# Changes to a minibinder against a bacterial fructose phosphotransferase

The target was a bacterial protein-N(pi)-phosphohistidine--D-fructose phosphotransferase.

Target sequence, possibly a single domain: MYIVCVAACPTGVAHTYMAAEALEMVGRQRGHEVKVETQGGMGVENEITADDLARAGAVIIAADVAITGKERFDGMMKLECSVADPIKFGEAVFEAIEAEIANG

Starting binder sequence: SVFFFMTDEELEAFLQGVMSRIIDRHARALRRAIRDGDTRRARITRRRLIRLIRNRDAFIEEMKEAYREAVAAYKRAMGIPDDDQ

All structures and outcomes described here came from computation, and none was measured in the laboratory.

## Arg48 to Tyr

Changing Arg48 to Tyr in the binder's second helix gave a mutant that ranked far worse than the starting design, which remained the baseline. The arginine had rested against target Met42 and hydrogen-bonded to the backbone of target Met42 and Val44. With tyrosine, the complex could not be modelled reliably. A rigid ring was probably a poor substitute for a flexible hydrogen-bond donor beside this target loop.

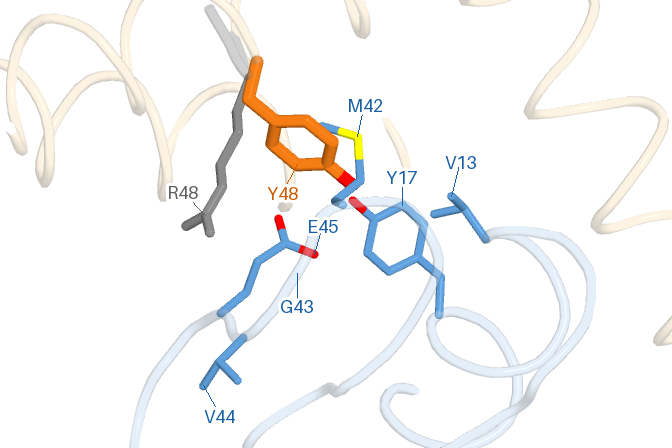
Arg48 (gray) to Tyr (orange), with the mutant overlaid on the baseline pose and target residues including Met42 and Val44 in blue. In every panel, a dashed line is a polar contact in that particular model; some don't hold up in repeat predictions, and the text doesn't count them.

## Phe59 to Asn

The Phe59 to Asn mutant, altered in helix 2, outperformed the baseline in silico. The phenyl ring had packed against target Val13, which asparagine only grazed, while binder Met19 gained a contact with target Tyr17. Removing the bulky ring may have let the helices settle differently. This mutant became the baseline.

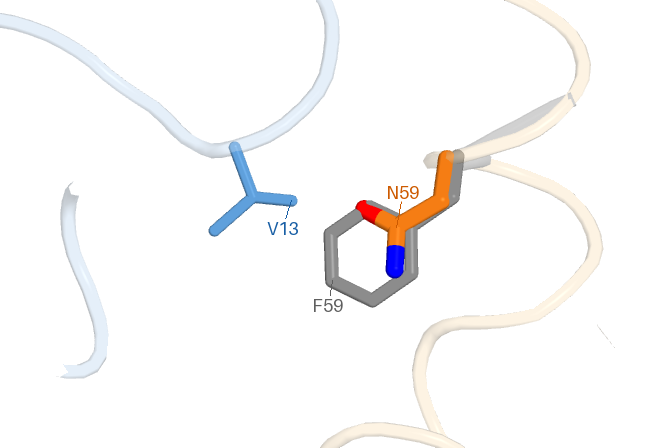
Phe59 to Asn beside target Val13.

## Met63 to Leu

Predicted affinity was far lower after changing Met63 to Leu in helix 2. Methionine had lain against Ala14 and Met18 on a target helix, and the mutant had no dependable binding geometry. Because leucine is also hydrophobic, the loss suggested a need for methionine's unbranched shape or reach.

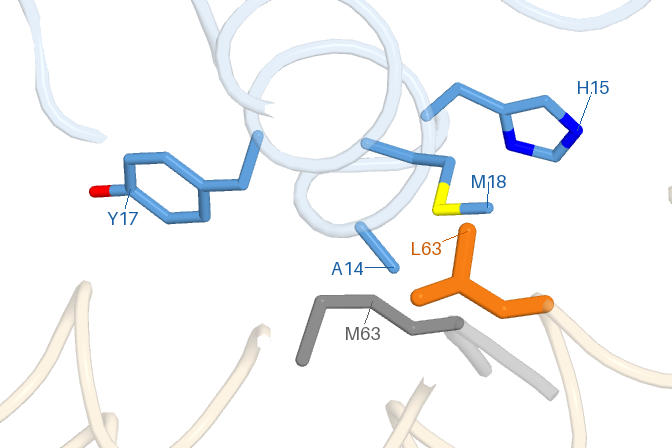
Met63 to Leu, with target Ala14, His15, Tyr17 and Met18.

## Glu69 to Tyr

Changing Glu69 to Tyr in helix 2 was expected to hurt binding. Glutamate had only brushed target His15, and tyrosine found no lasting partner. Elsewhere, binder Phe3 lost its contact with target Met18. The ring apparently added bulk at the interface edge without useful packing.

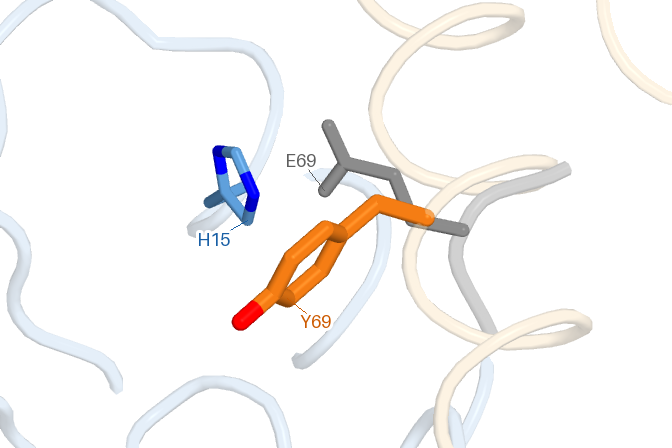
Glu69 to Tyr near target His15.

## Glu62 to Ile

The helix 2 change Glu62 to Ile was predicted to destabilize the complex greatly. Isoleucine packed against target Ala14, which glutamate had scarcely reached, but binder Met19 and Arg25 lost their respective contacts with target Tyr17 and Asn46. The local gain may have come at the expense of the wider fit.

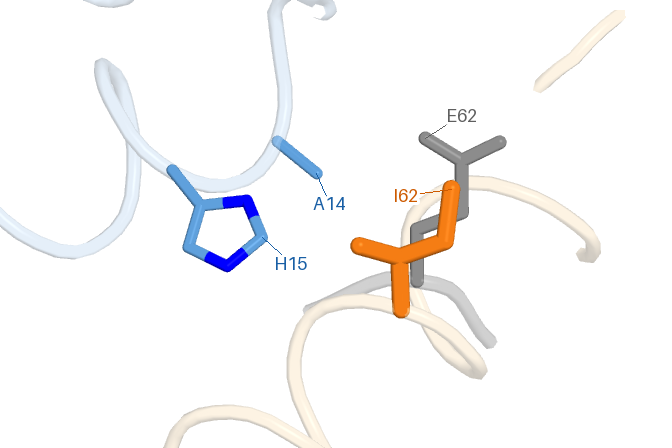
Glu62 to Ile, with target Ala14 and His15.

## Leu52 to Ala

Shortening Leu52 to Ala in helix 2 produced a mutant that underperformed in silico. Leucine had bridged target Tyr17 and Met42, whereas alanine kept only a marginal contact with Met42. A new contact between binder Glu62 and target Ala14 seemingly could not make up for the missing hydrophobic bridge.

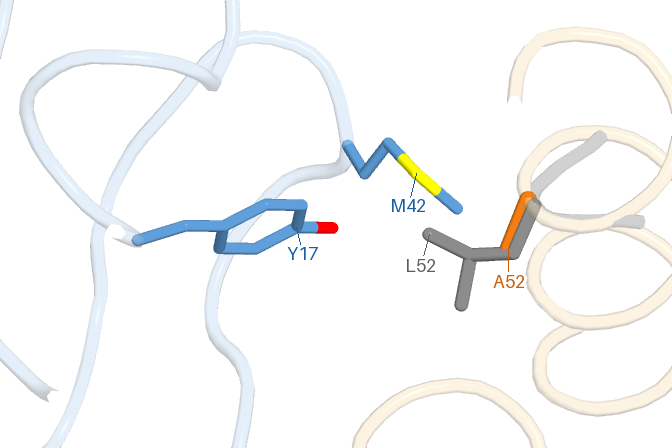
Leu52 to Ala beside target Tyr17 and Met42.

## Phe3 to Val

The mutant carrying Phe3 to Val, in the binder's N-terminal loop, ranked far worse. In the baseline, the ring lay against target Met18 and Met25; with valine, the binder's placement became uncertain. Aromatic rings pair well with methionine, and valine was probably too short to anchor the loop on this surface.

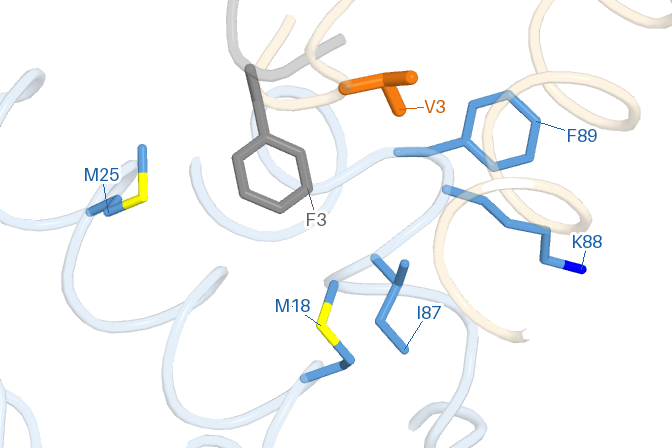
Phe3 to Val, overlaid on the baseline pose, with target residues including Met18 and Met25.

## His26 to Lys

Changing His26 to Lys in helix 1 raised predicted affinity. Histidine had packed against target Glu45 and hydrogen-bonded to it. Lysine kept the packing, formed a salt bridge with Glu45 and donated a hydrogen bond to the backbone of target Met42. Binder Arg48 lost its bonds to the backbone of target Met42 and Val44, but lysine's charge and reach apparently outweighed that cost. The change joined Asn59 in the baseline.

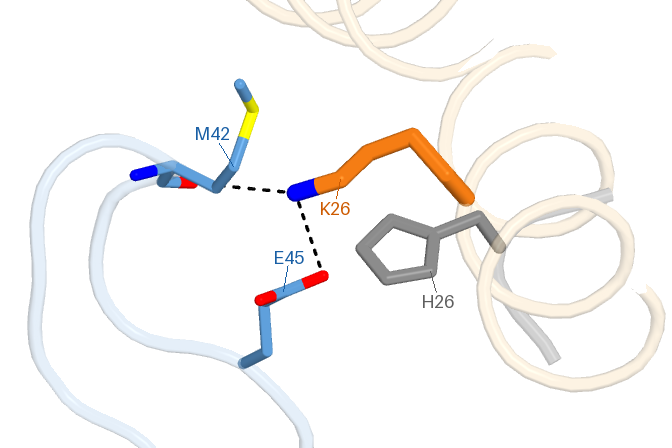
His26 to Lys, with target Met42 and Glu45.

## Glu62 to Val

The Glu62 to Val mutant underperformed the new baseline in silico. Valine made closer contact with target Ala14, and binder Met63 gained a contact with target Tyr17, so the contacts did not explain the decline. Valine and isoleucine both branch at the beta carbon, which helices tend to disfavor, and both removed a charge. Either feature might have mattered.

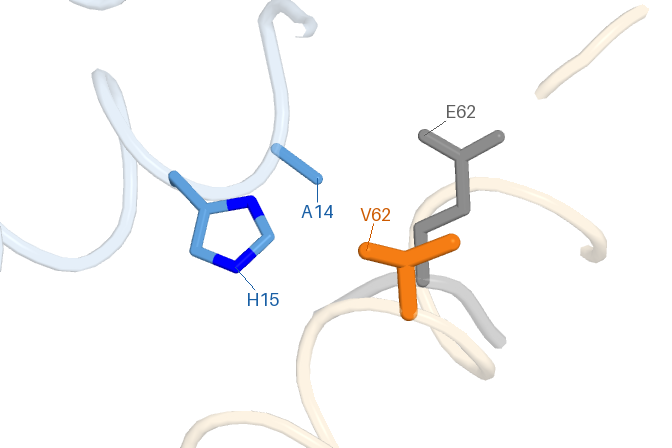
Glu62 to Val near target Ala14 and His15.

## Glu12 to Asp

Predicted affinity was essentially unchanged by Glu12 to Asp in helix 1. Neither side chain made a persistent contact with the target, consistent with a position where shortening an acidic residue mattered little. The baseline kept glutamate.

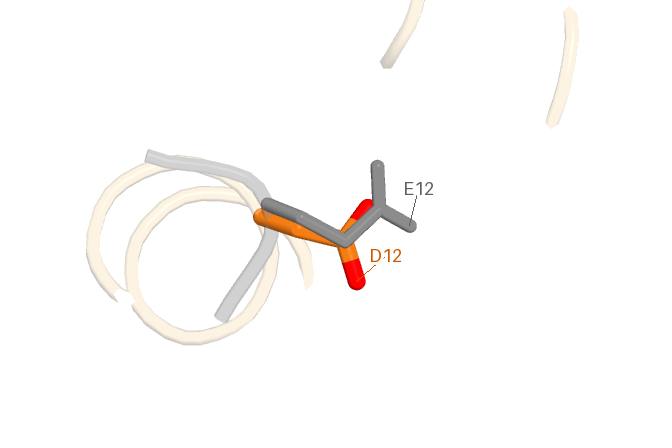
Glu12 to Asp, with no target residue near enough to show.

## Ala66 to Ile

Enlarging Ala66 to Ile in helix 2 was predicted to stabilize the complex. Alanine had contacted only target His15, while isoleucine also reached target Ala14, Met18 and Ile87. Nearby, binder Glu62 gained packing with target Ala14, and binder Met63 with target Tyr17. Isoleucine appeared to fill a largely hydrophobic space well enough to repay any cost of branching within a helix. It was carried forward with Lys26 and Asn59.

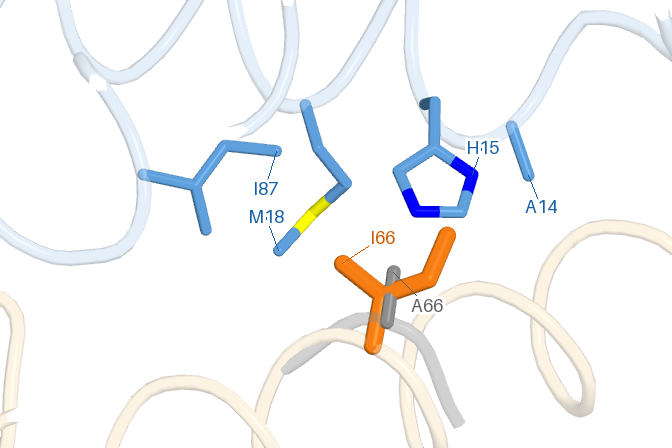
Ala66 to Ile among target Ala14, His15, Met18 and Ile87.

## Leu52 to Tyr

With Leu52 to Tyr, the design ranked far worse than the baseline. Tyrosine preserved the packing on target Tyr17 and Met42, reached target Glu45, and hydrogen-bonded to both Tyr17 and Glu45. However, binder Lys26 lost its bond to the target Met42 backbone, and binder Met63 lost contact with target Tyr17. The larger ring may have made its own interactions by displacing more valuable ones.

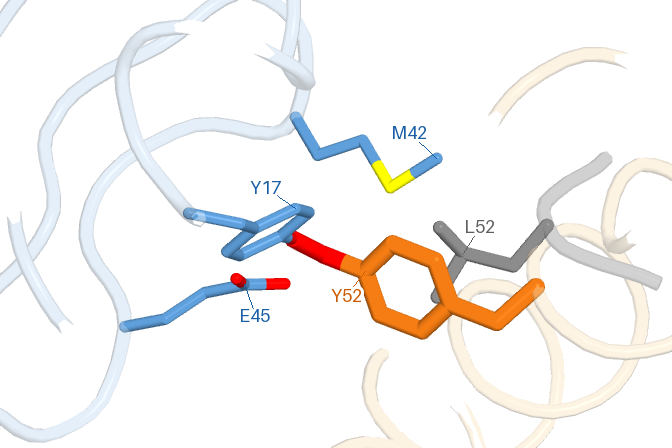
Leu52 to Tyr, with target Tyr17, Met42 and Glu45.

## Met63 to Gln

Changing Met63 to Gln was expected to hurt binding severely. Methionine by now contacted target Ala14, Tyr17 and Met18, and its replacement left no convincing model of the complex. Glutamine has a similar length but a polar tip. Together with the leucine result, this suggested that the site required both flexibility and hydrophobicity.

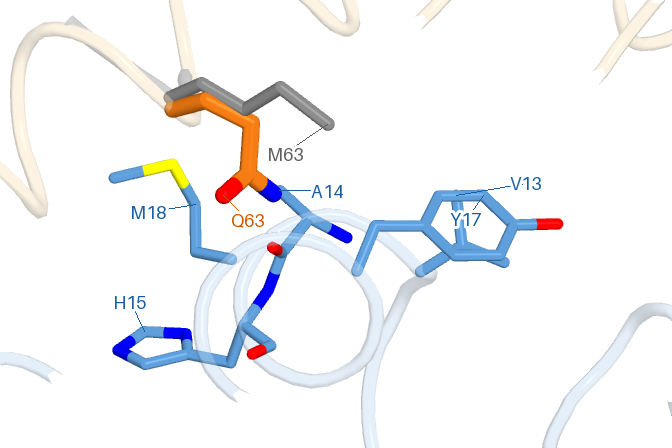
Met63 to Gln, superimposed on the baseline pose, with target residues including Ala14, Tyr17 and Met18.

## Phe4 to Asn

The Phe4 to Asn mutant, altered in the N-terminal loop, ranked about level with the baseline and was not adopted. Phenylalanine had leaned on target Lys88, whereas asparagine had no consistent partner. This ring seemed dispensable, unlike that of its binder neighbor Phe3.

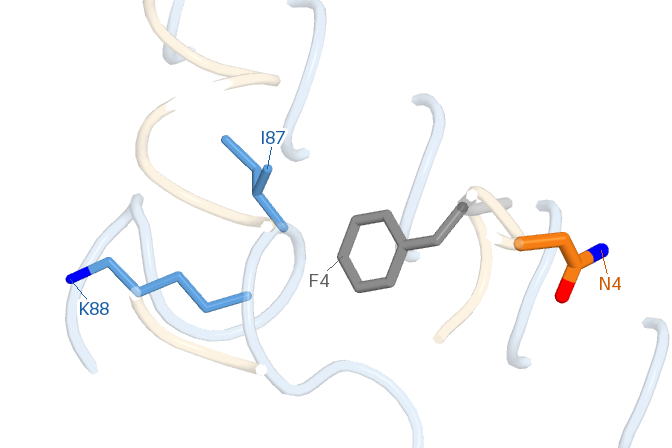
Phe4 to Asn near target Ile87 and Lys88.

## Lys26 to Gln

Predicted affinity was lower for Lys26 to Gln. Glutamine hydrogen-bonded to target Glu45 but gave up the salt bridge and the bond to the target Met42 backbone. Binder Arg48 recovered its bond to the target Val44 backbone, and target Tyr17 gained contact with binder Met19 while losing binder Met63. Since histidine and glutamine both ranked below lysine, a full positive charge was the likely advantage.

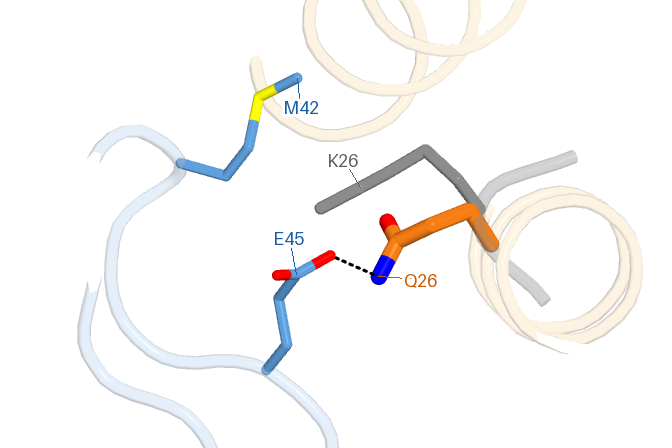
Lys26 to Gln beside target Met42 and Glu45.

## Arg48 to Ser

The Arg48 to Ser mutant underperformed in silico. Serine still touched target Met42, as arginine had, and binder Val2 gained a contact with target Gln29, but binder Lys26 lost its bond to the Met42 backbone. Even without its own earlier hydrogen bonds, arginine may have helped align the binder with this target loop.

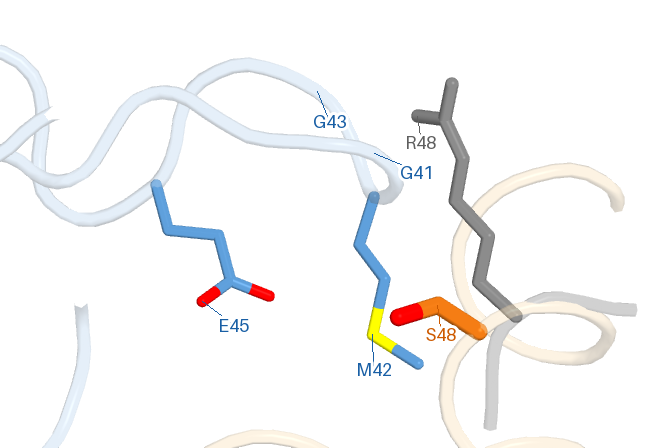
Arg48 to Ser, with target Gly41, Met42, Gly43 and Glu45.

## Val18 to Ala

Trimming binder Val18 to Ala in helix 1 made no appreciable difference to the ranking. Both residues packed against target Glu21, suggesting that a methyl group sufficed. Binder Val2, Met19 and Tyr67 gained contacts with target Gln29, Tyr17 and Met18, respectively, without a predicted benefit. Valine was retained.

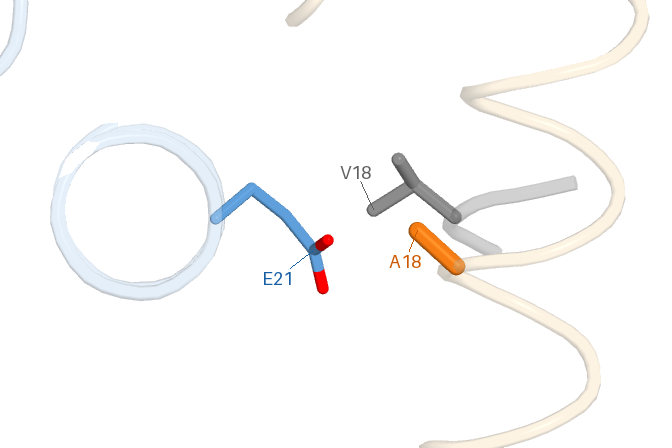
Val18 to Ala next to target Glu21.

## Leu52 to Val

Changing Leu52 to Val was predicted to destabilize the complex strongly. Valine kept contact with target Met42 but not Tyr17, and binder Lys26 lost both its bond to the Met42 backbone and its packing on target Glu45. New contacts from binder Val2 to target Gln29 and binder Met19 to target Tyr17 did not compensate. Like alanine, valine appeared too short to span the site.

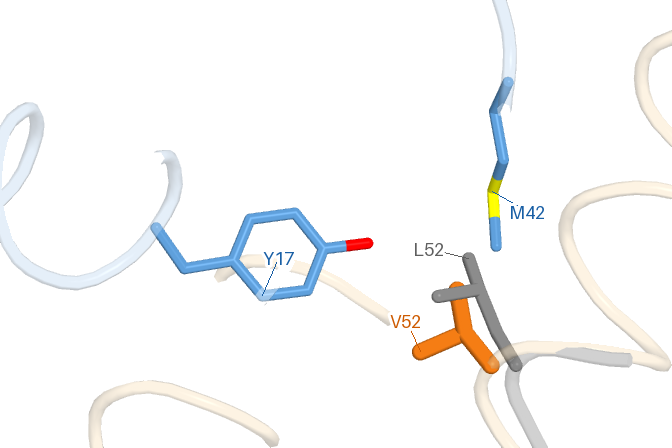
Leu52 to Val, with target Tyr17 and Met42.

## Tyr74 to Trp

The Tyr74 to Trp change, late in helix 2, was roughly neutral in silico. Tyrosine had packed against target Phe89, while tryptophan only skimmed target Lys88 and Phe89. Close packing here probably contributed little, and the baseline kept tyrosine.

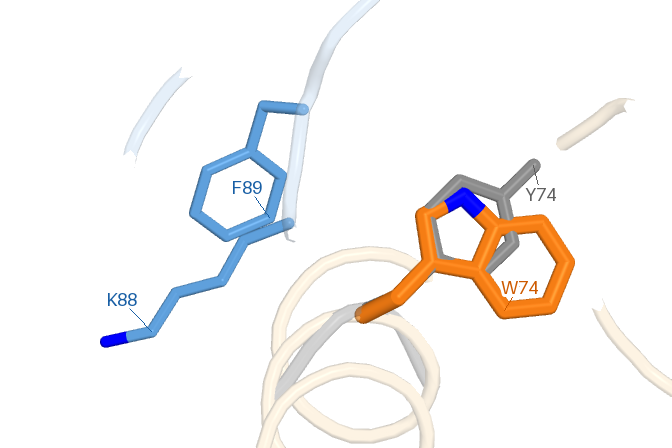
Tyr74 to Trp near target Lys88 and Phe89.

## His26 to Lys, Phe59 to Asn and Ala66 to Ile together

The best design carried these three changes. It ranked far better than the starting binder, and its interface was predicted with confidence.

Final binder sequence: SVFFFMTDEELEAFLQGVMSRIIDRKARALRRAIRDGDTRRARITRRRLIRLIRNRDANIEEMKEIYREAVAAYKRAMGIPDDDQ

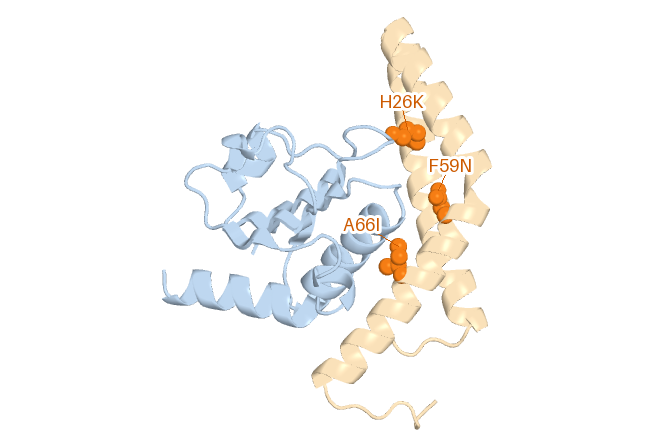
The final complex, with the target in pale blue, the binder in pale orange and the changed side chains as orange spheres.

The predictions favored a closely fitted hydrophobic center. On the binder, this meant a flexible Met63 against target Ala14, Tyr17 and Met18, a bulkier Ile66 reaching target Ala14, His15, Met18 and Ile87, and Leu52 spanning target Tyr17 and Met42. They also favored an aromatic binder Phe3 beside target Met25, and a small polar Asn59 over phenylalanine near target Val13. At the target loop from Met42 to Glu45, long, positively charged binder residues were preferred: Lys26 for its salt bridge and backbone hydrogen bond, and Arg48 alongside Met42.

Binder positions 4, 12, 18 and 74 each tolerated the one change tried. The predictions argued against shrinking Phe3, moving to a smaller or larger residue at 52, placing a branched or polar one at 63, removing the charge at 26 or 48, or introducing a beta-branched hydrophobe at 62 or tyrosine at 69. Extra contacts alone did not ensure higher predicted affinity, which seemed to depend on how well each side chain suited the whole interface.